Designing an antibody Fv against Pcal_0593

Our target is the UPF0201 protein Pcal_0593 from Pyrobaculum calidifontis: MRVEAVVEVRLTEDKKKVLKALENVFTPVNIREEPSDVGVVLISTCDGHKCLEKLRGAIWRQGIQDAARSVISKGVVGEDTVIFSINKQAAYVGVVSFVTEPGESPLGPITFTVKTSNVRQFIDWLAPRTYRGKVYYEAPPPD

We start from this Fv, with each chain numbered sequentially: VH: QVQLQESGPGLVKPSQTLSLTCSFSGFFIPKYQPGIGWIRQPSGKGLEWLAYIKDDKDDKYNPSLKSRLTISKDTSKNQVSLKITSVTAADTAVYFCARHSTTTFDYWGQGTLVTVSS VL: DIQMTQSTSSLSASVGDRVTITCRASQRGRYAYAWYQQKPGKAVKLLIYYMKTAFSGVPSRFSGSGSGTDYTLTISSLQQEDFATYFCQQYNKDPFTFGQGTKLEIK

Structure prediction before any mutation:
Amino acid sequence: MRVEAVVEVRLTEDKKKVLKALENVFTPVNIREEPSDVGVVLISTCDGHKCLEKLRGAIWRQGIQDAARSVISKGVVGEDTVIFSINKQAAYVGVVSFVTEPGESPLGPITFTVKTSNVRQFIDWLAPRTYRGKVYYEAPPPD
Amino acid sequence: QVQLQESGPGLVKPSQTLSLTCSFSGFFIPKYQPGIGWIRQPSGKGLEWLAYIKDDKDDKYNPSLKSRLTISKDTSKNQVSLKITSVTAADTAVYFCARHSTTTFDYWGQGTLVTVSS
Amino acid sequence: DIQMTQSTSSLSASVGDRVTITCRASQRGRYAYAWYQQKPGKAVKLLIYYMKTAFSGVPSRFSGSGSGTDYTLTISSLQQEDFATYFCQQYNKDPFTFGQGTKLEIK
Repeated sequence: MRVEAVVEVRLTEDKKKVLKALENVFTPVNIREEPSDVGVVLISTCDGHKCLEKLRGAIWRQGIQDAARSVISKGVVGEDTVIFSINKQAAYVGVVSFVTEPGESPLGPITFTVKTSNVRQFIDWLAPRTYRGKVYYEAPPPD
Repeated sequence: QVQLQESGPGLVKPSQTLSLTCSFSGFFIPKYQPGIGWIRQPSGKGLEWLAYIKDDKDDKYNPSLKSRLTISKDTSKNQVSLKITSVTAADTAVYFCARHSTTTFDYWGQGTLVTVSS
Repeated sequence: DIQMTQSTSSLSASVGDRVTITCRASQRGRYAYAWYQQKPGKAVKLLIYYMKTAFSGVPSRFSGSGSGTDYTLTISSLQQEDFATYFCQQYNKDPFTFGQGTKLEIK
């Protein structure tokens, strides 16, 4: 499983705050910067699932597994890729809020691209279905 | 494997309703499936997005055509239908269905030609 | 509505050439852009989405890039199977809109 997290830092934003937003939901192994026409772009990649444990933890603490599952499942591309986005400002205060409409986030979202041989197992691990507000099956993360 | 196939009438007279069906396979039940969208291409012209449908409450239409379009799904048959009312010659096009994720249209059908002619 | 303009409707090239196809958006976008390949009688194929992410199974010779309102598809070494029509698309704002297409022909 390979994960990429991408977030813009606009010229009007504080890079330290944007990095904090990312670190609240992701454990970056490395971060590189690329210039853009609106500032810089922070790009972090990891191999495996551990970099997403903070995101998973936040989804489960907020009790939004069913809502997250619905949004993330709609982000499947091809047979091996899932792409989804969260609000950067919410992430700064440790809250996961999914971006569901184009252009919804004026300063740009945090976007995750996950490549895995088992998209269903990934979704089940990150955002399992609940029954009466409880998780009854905890899938292992995909390799 | 994800596959989509359009079916339609081939020829439709002006003022009638055009009905199209997208049959799809290789992806899961509604809560796990990306949506289905419709795109058309008039001869020698570009692509025009018409509509998409995801789960029961997440359908969208091109605003310029919204009054004439209805998209619906039949999950028991793995089919999505599009209806276009009051057709004219301007509706002559190849019609594609495609799987719609939140980012893009990743798998497309081969398209079906519909000609509107008296 | 966001207009997507592909100013070149037709481009001639030879096998082995490096080819660049350009698309311009009427508004600045983020990464919500895609490139498609269309061949007569075949299903349209996604090549690039999220501005520069290659779709699975797309050969490494295809790449996407963009800056400001200009978006490009590059084919680093053209192959026989790459002669087709290429469309850009934005999905940053409803309605989704496509470029007019660029037909890549054998020189």

All the structures and binding outcomes here are computed predictions, and none has been measured.

The first candidate carries heavy Y32Q and light F55L. Heavy Tyr32 rests against target Arg69, and light Phe55 against target Val77 and Gly78. Together the changes are predicted to be about neutral for binding, so the starting design remains the current lead. The glutamine only grazes target Ser70 and Ser73, while the leucine keeps Val77. New contacts from heavy Phe28 and Ile29 may offset what is lost.

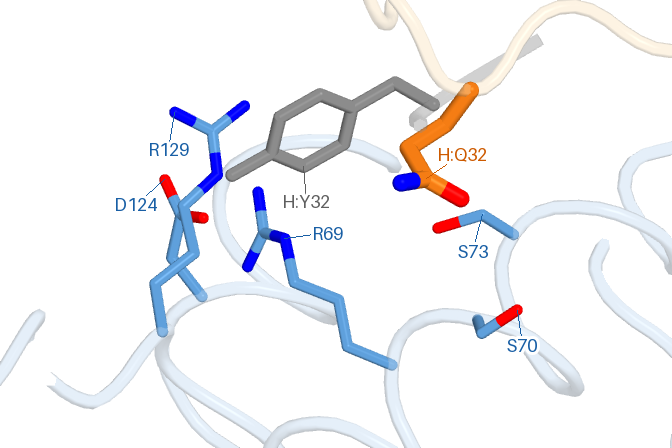
Heavy Y32Q near target Arg69, Ser70 and Ser73, with the old side chain in gray, the new in orange and target residues in blue. Each close-up shows one of several predicted models, with close polar atoms joined by dashes; the text counts only contacts that most of the models share.

Next come heavy K60D and light K52Y, replacing lysines that form salt bridges with target Glu101 and Glu34, respectively. Compared with the current lead, this binder shows a large loss of predicted affinity. Neither new residue holds a steady contact, and the pose shifts. Giving up both charge pairs at once is the likely cost.

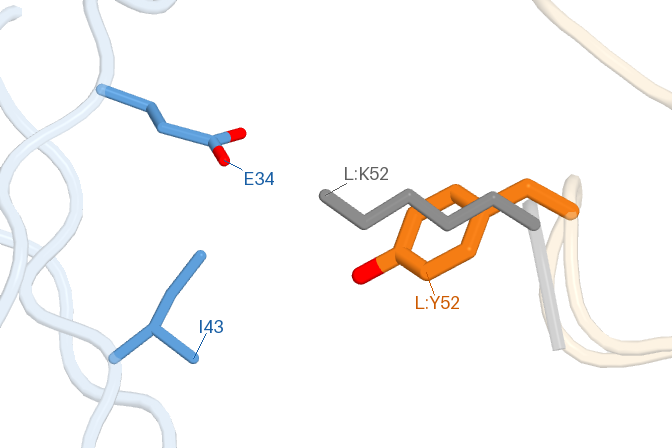
Light K52Y with target Glu34 and Ile43.

Now consider heavy K54S with heavy Y107N. The lysine lies against target Lys74, and the tyrosine against target Gly78. When we examine predicted binding, the result is a gain, and this candidate becomes the current lead. Neither new residue makes much contact, but heavy Asp56 gains a salt bridge to target Lys74, while heavy Lys60 loses its bridge. Removing a positive charge beside Lys74 plausibly helps, though we cannot separate the two changes.

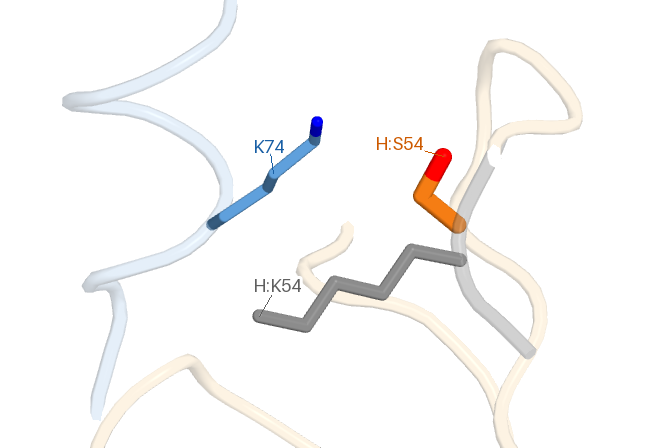
Heavy K54S beside target Lys74.

On that background we try heavy Y32D and heavy S101A. The tyrosine now touches target Arg69, Arg120 and Ile123 and hydrogen-bonds to Asp124, while the serine skims target Lys74, Val76 and Val77. As a result of these changes, a great deal of predicted affinity is lost. The aspartate meets target Ser70 and pairs with Arg129, and the alanine sits much as the serine did. A new salt bridge may be poor compensation for the ring's broad packing.

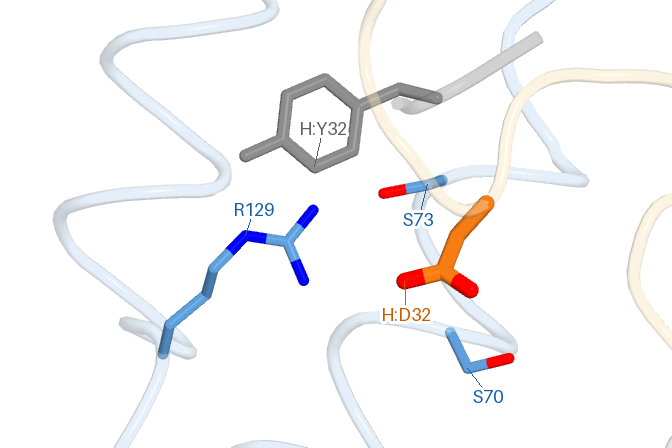
Heavy Y32D near target Ser70, Ser73 and Arg129, with the old binder laid onto the new pose.

Heavy T102A and heavy D106Y both fall in CDR-H3. The threonine contacts target Lys74, partly through a hydrogen bond between backbones, and the aspartate bonds to the backbone of target Gly78. Swapping these in is expected to leave a weaker binder. The alanine keeps its Lys74 contacts and the tyrosine covers target Val77 and Gly78, but both position 106 and heavy Arg99 stop bonding to Gly78. Packing may not replace those polar links.

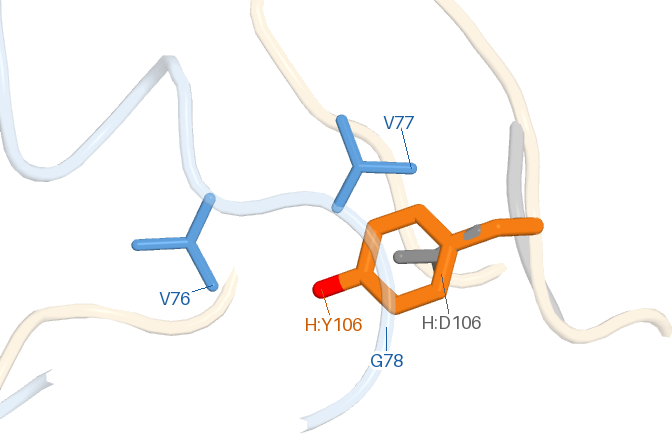
Heavy D106Y with target Val76, Val77 and Gly78.

We turn to heavy R99G and light K93Y. The arginine hydrogen-bonds to the backbone of target Gly78, and the lysine leans on target Gly103. Predicted affinity worsens sharply. The binder can no longer be placed reliably, so we have no new contacts to read. Glycine cannot supply the arginine's side-chain bond and may also loosen CDR-H3.

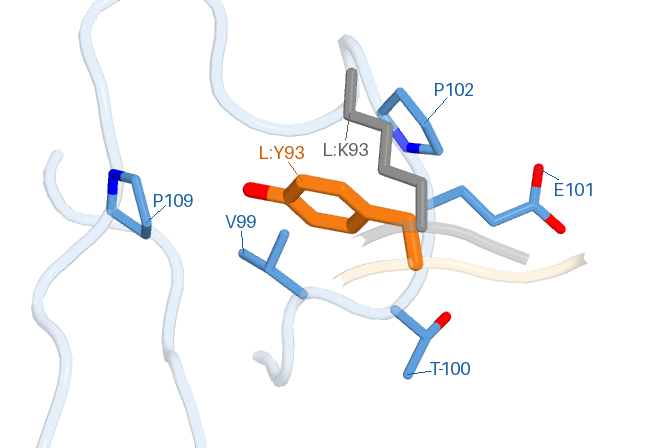
Light K93Y near target Thr100, Glu101 and Pro102, with the old binder laid onto the new pose.

Another candidate joins heavy I29L to heavy T102A. The isoleucine touches target Val119 and Arg120, and the threonine holds target Lys74 as before. The pair is predicted to hurt binding. The leucine meets target Val76 and Arg120, and the alanine keeps the backbone bond but rests on target Gly75. Heavy Asp56 and Asp58 both lose their bridges to Lys74. Having appeared in two weaker candidates, T102A is a suspect, though it is not isolated.

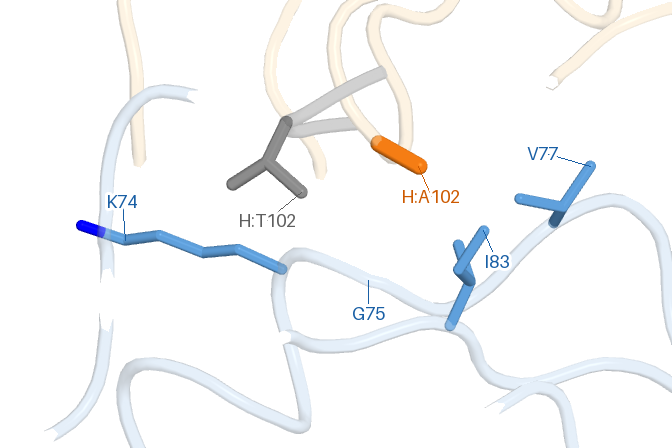
Heavy T102A with target Lys74, Gly75, Val77 and Ile83.

Now take heavy R99Y and light D94S. The arginine bonds to target Gly78, while the aspartate touches target Glu101 despite their like charges and bonds to it through its backbone. Against the current lead, this binder shows a large loss of computed affinity. No dependable pose emerges. The shared feature with the earlier R99G candidate is removal of heavy Arg99, which suggests that it matters.

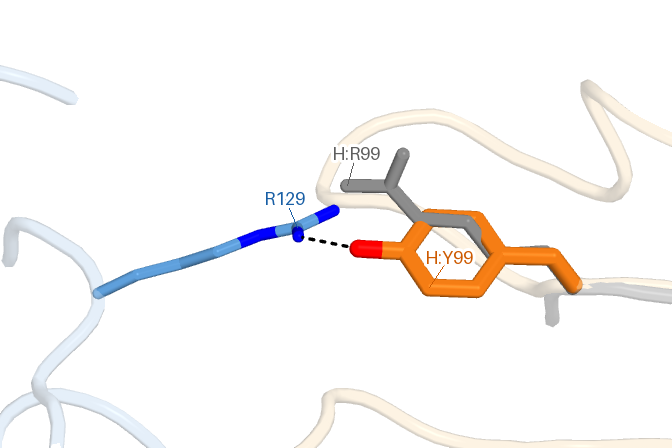
Heavy R99Y with target Arg129, the old binder superimposed on the new pose.

Heavy I29L returns, this time with light F96T. The isoleucine contacts target Val119 and Arg120, and the phenylalanine has no lasting target contact. For modelled binding, the result is a slight gain, and both changes enter the current lead. Neither new residue touches the target steadily, so the contacts do not explain the improvement.

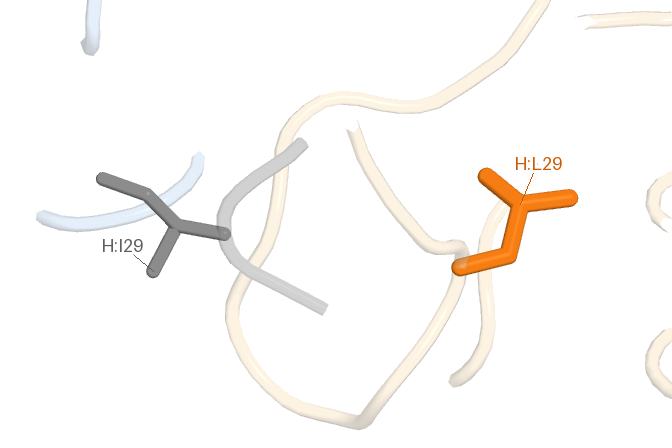
Heavy I29L, with the old binder laid onto the new pose and no target residue near enough to draw.

Next are heavy D106K and light Y91N. The aspartate bonds to the backbone of target Gly78, and the tyrosine just brushes target Pro102. With these changes, much of the predicted affinity is lost, and the binder's placement becomes uncertain. Reversing the charge probably disrupts the arrangement by which heavy Asp106 and Arg99 hold Gly78, though losing the light-chain ring could contribute.

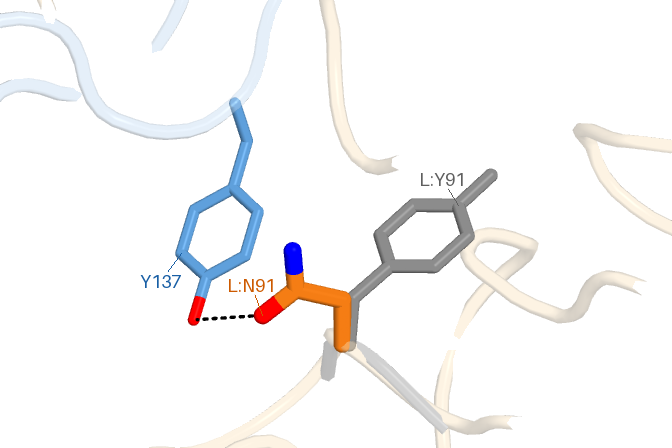
Light Y91N with target Tyr137, the old binder superimposed on the new pose.

Heavy S54W and light K93H replace a serine that grazes target Lys74 and a lysine that rests on target Gly103. Swapping them in is predicted to leave a far weaker binder. The tryptophan presses on Lys74, and the histidine moves to target Pro102, which light Ala32 no longer touches. Light Arg28 and Arg30 also lose some packing. Either new ring might be nudging CDR-L1 out of place.

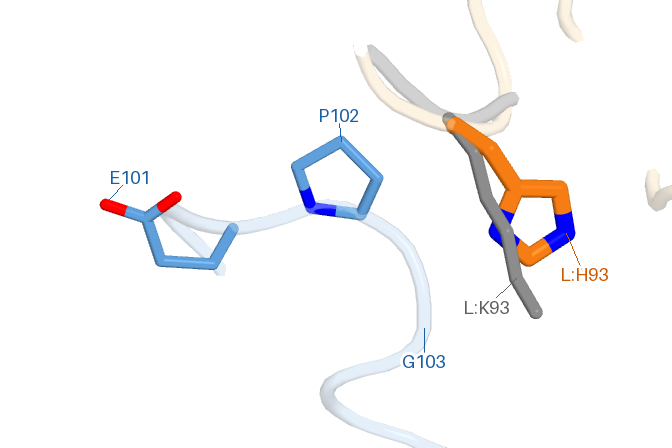
Light K93H with target Glu101, Pro102 and Gly103.

In CDR-L3 we try light N92Y and light K93S. The asparagine hydrogen-bonds to target Gly103 through both backbone and side chain, and the lysine touches the same glycine. Predicted affinity is roughly maintained, and the current lead stays. The tyrosine keeps the backbone bond and lies over target Pro102 and Gly103, while the serine makes no steady contact. The added packing may balance what is given up.

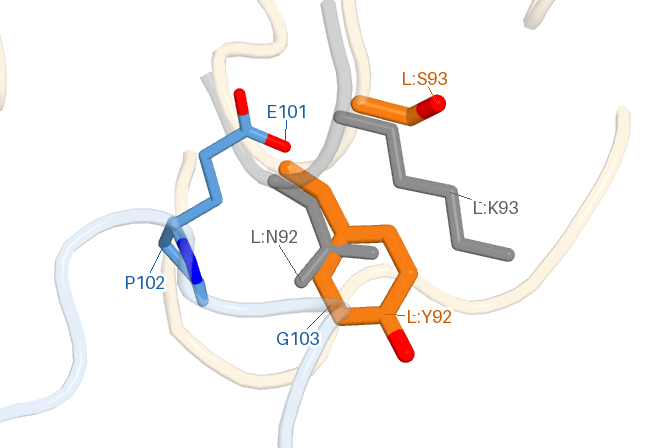
Light N92Y and K93S with target Glu101, Pro102 and Gly103.

Then we have heavy S101K with light K93G. The serine lightly touches target Lys74, Val76 and Val77, and light Lys93 sits against target Gly103. These changes are predicted to hurt binding badly, and no trustworthy pose remains. A long, positive side chain may fit poorly so close to Lys74, and glycine may make CDR-L3 too flexible.

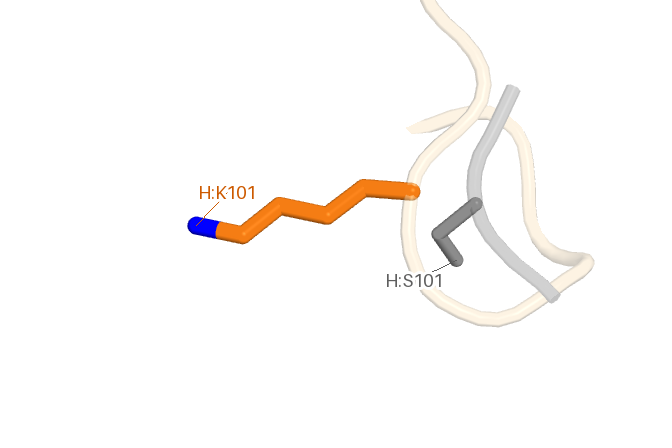
Heavy S101K, with the old binder laid onto the new pose and no target residue near enough to draw.

Now heavy Y32D is paired with light R30S. In the current lead, the tyrosine lies on target Arg69 and Ser70, with a backbone bond to Ser73. The arginine, close to target Arg10, pairs with target Glu8, touches Gly108 and bonds to the backbones of Ser105 and Pro106. By comparison, this binder shows a loss of predicted affinity. The aspartate bridges to target Arg69 and Arg129, but the serine scarcely reaches Glu8. The new charge pairs apparently cannot repay the loss of the ring and the arginine's network.

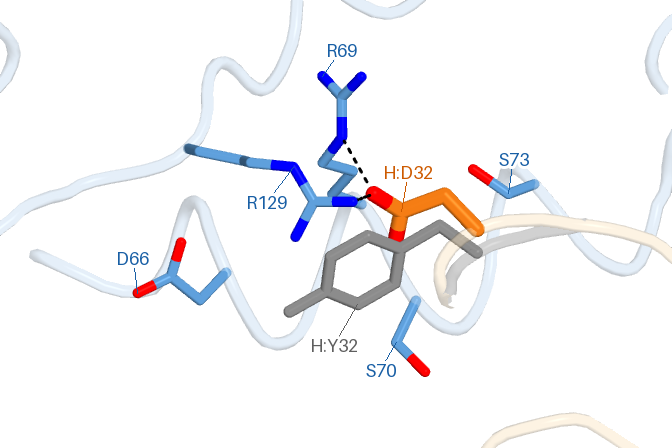
Heavy Y32D with target Asp66, Arg69, Ser70, Ser73 and Arg129.

Keep heavy Y32D and pair it instead with light R28K. The tyrosine starts with the same contacts, and this arginine bridges to target Glu8 and Asp37 and touches Val38. For predicted binding, the result is a loss relative to the current lead. The aspartate again pairs with target Arg69 and Arg129, while the lysine finds no stable partner. Positive charge alone may not substitute for arginine's broad hydrogen-bonding group, although Y32D could also account for the loss.

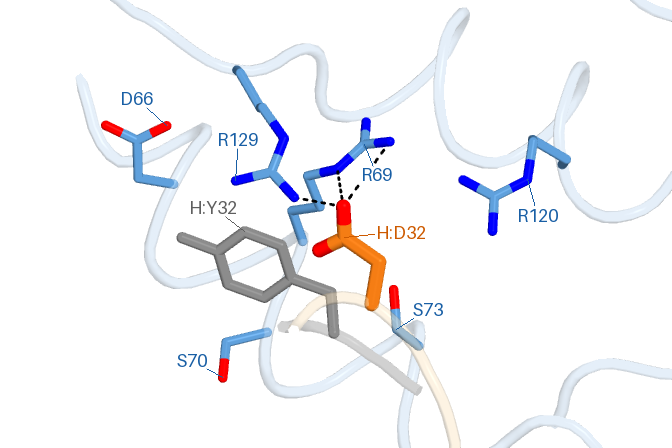
Heavy Y32D with target Arg69, Ser70, Ser73, Arg120 and Arg129.

What about heavy Y32Q with heavy Y52E? The first tyrosine contacts target Arg69, Ser70 and Ser73, and the second grazes target Lys74. As a result of this pair, modelled affinity is lost. The glutamine hydrogen-bonds to target Arg69 and Arg129, but the glutamate makes no steady contact, and heavy Asp56 loses its bridge to Lys74. Since Y32Q was tolerated in an earlier pairing, we might suspect the extra acid in an already acidic CDR-H2.

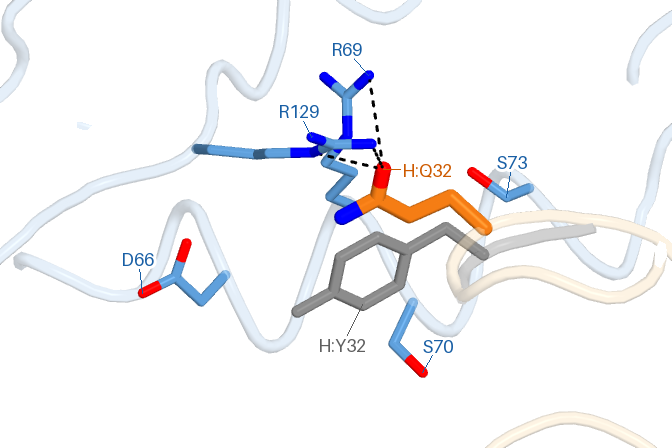
Heavy Y32Q with target Arg69, Ser70, Ser73 and Arg129.

We move to heavy T104F and heavy N107Y, the latter restoring the original tyrosine. The threonine only brushes target Val77, and the asparagine has no steady contact. Swapping these in is expected to leave a slightly stronger binder, which becomes the current lead. The phenylalanine settles on Val77, the tyrosine covers target Gly78, and heavy Ser101 gains a bond to the backbone of target Val76. Fuller coverage of this nonpolar patch is a likely reason.

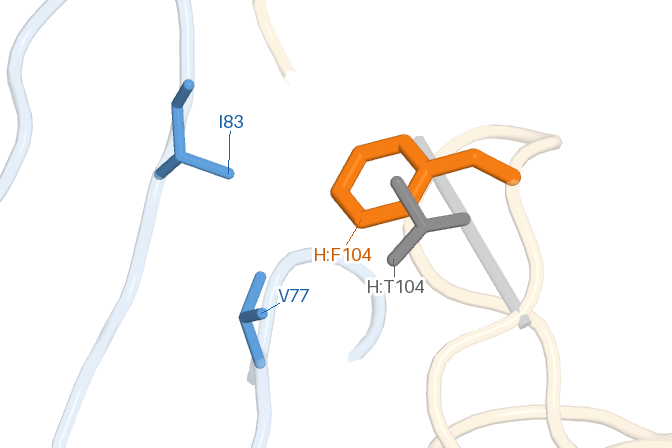
Heavy T104F with target Val77 and Ile83.

From there we try heavy Q33Y and light Y31F. The glutamine skims target Ser73 and Lys74, and the tyrosine rests on target Glu8 and Val41. The changes are about neutral for predicted binding and are not kept. Both new residues make the same contacts as the old, suggesting that the hydroxyl of light Tyr31 adds little.

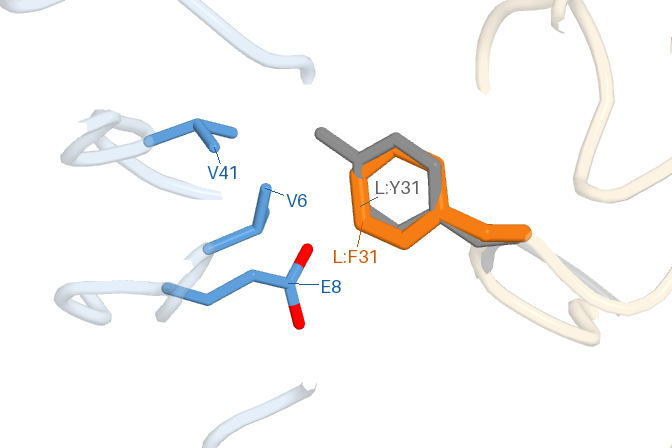
Light Y31F with target Val6, Glu8 and Val41.

Heavy Q33E and heavy S54I alter two residues that lightly touch target Lys74, with the glutamine also near target Ser73. Compared with the current lead, this binder shows essentially no change in predicted affinity, so the lead stands. The glutamate has no steady partner, and the isoleucine lies against Lys74. New contacts from heavy Val2 and Phe28 may balance those lost by heavy Tyr32 and light Arg28.

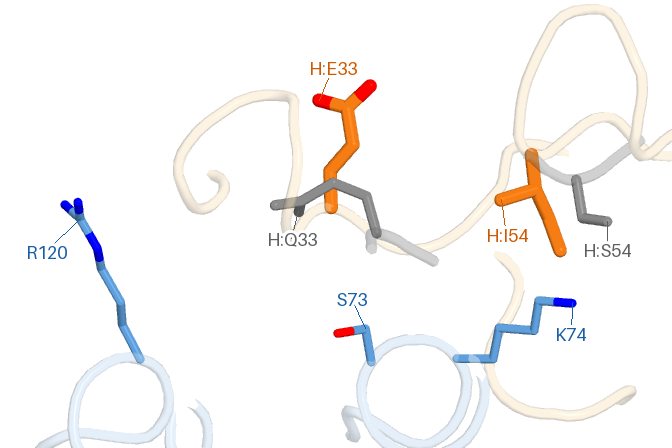
Heavy S54I and Q33E with target Ser73, Lys74 and Arg120.

The best design overall therefore carries heavy I29L, K54S and T104F and light F96T, with heavy position 107 back at tyrosine. It is predicted to bind far better than the start, with a confidently modelled interface.

Here is its sequence: VH: QVQLQESGPGLVKPSQTLSLTCSFSGFFLPKYQPGIGWIRQPSGKGLEWLAYISDDKDDKYNPSLKSRLTISKDTSKNQVSLKITSVTAADTAVYFCARHSTTFFDYWGQGTLVTVSS VL: DIQMTQSTSSLSASVGDRVTITCRASQRGRYAYAWYQQKPGKAVKLLIYYMKTAFSGVPSRFSGSGSGTDYTLTISSLQQEDFATYFCQQYNKDPTTFGQGTKLEIK

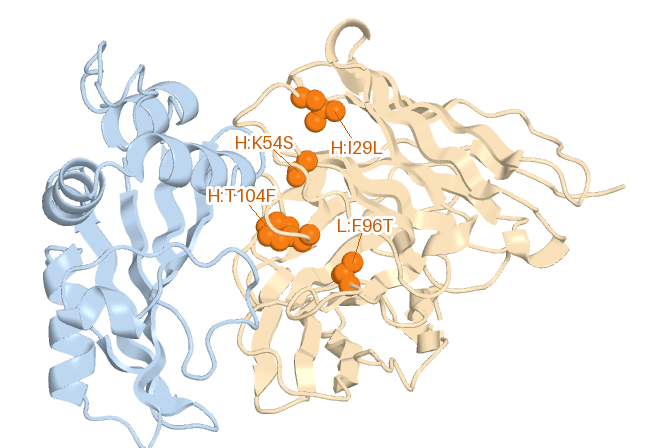
The whole final complex, with the target in pale blue, the binder in pale orange and side chains that differ from the start as orange spheres.

So what does this target want? The predictions favor a CDR-H3 that hydrogen-bonds to the target backbone from Lys74 to Gly78, using heavy Arg99 and Asp106 and the small polar Ser101 and Thr102. They favor aromatic cover over target Val77 and Gly78, supplied by heavy Phe104 and Tyr107 and light Tyr49 and Phe55, with light Tyr50 on target Ile83 and Thr111. Heavy Tyr32 suits the surface by target Arg69, and a modest, uncharged residue at heavy 54 suits target Lys74.

On the light chain, they favor arginines at 28 and 30 facing target Glu8 and Asp37, a lysine at 52 facing target Glu34, and a backbone bond from position 92 to target Gly103, which either asparagine or tyrosine can supply.

Because the changes all come in pairs, blame for any single one remains an inference. Still, the predictions argue against replacing heavy Arg99 or Asp106, or stripping those light-chain positive charges. In the heavy chain they also disfavor an acid at 32 or 52, tryptophan at 54, lysine at 101 and alanine at 102.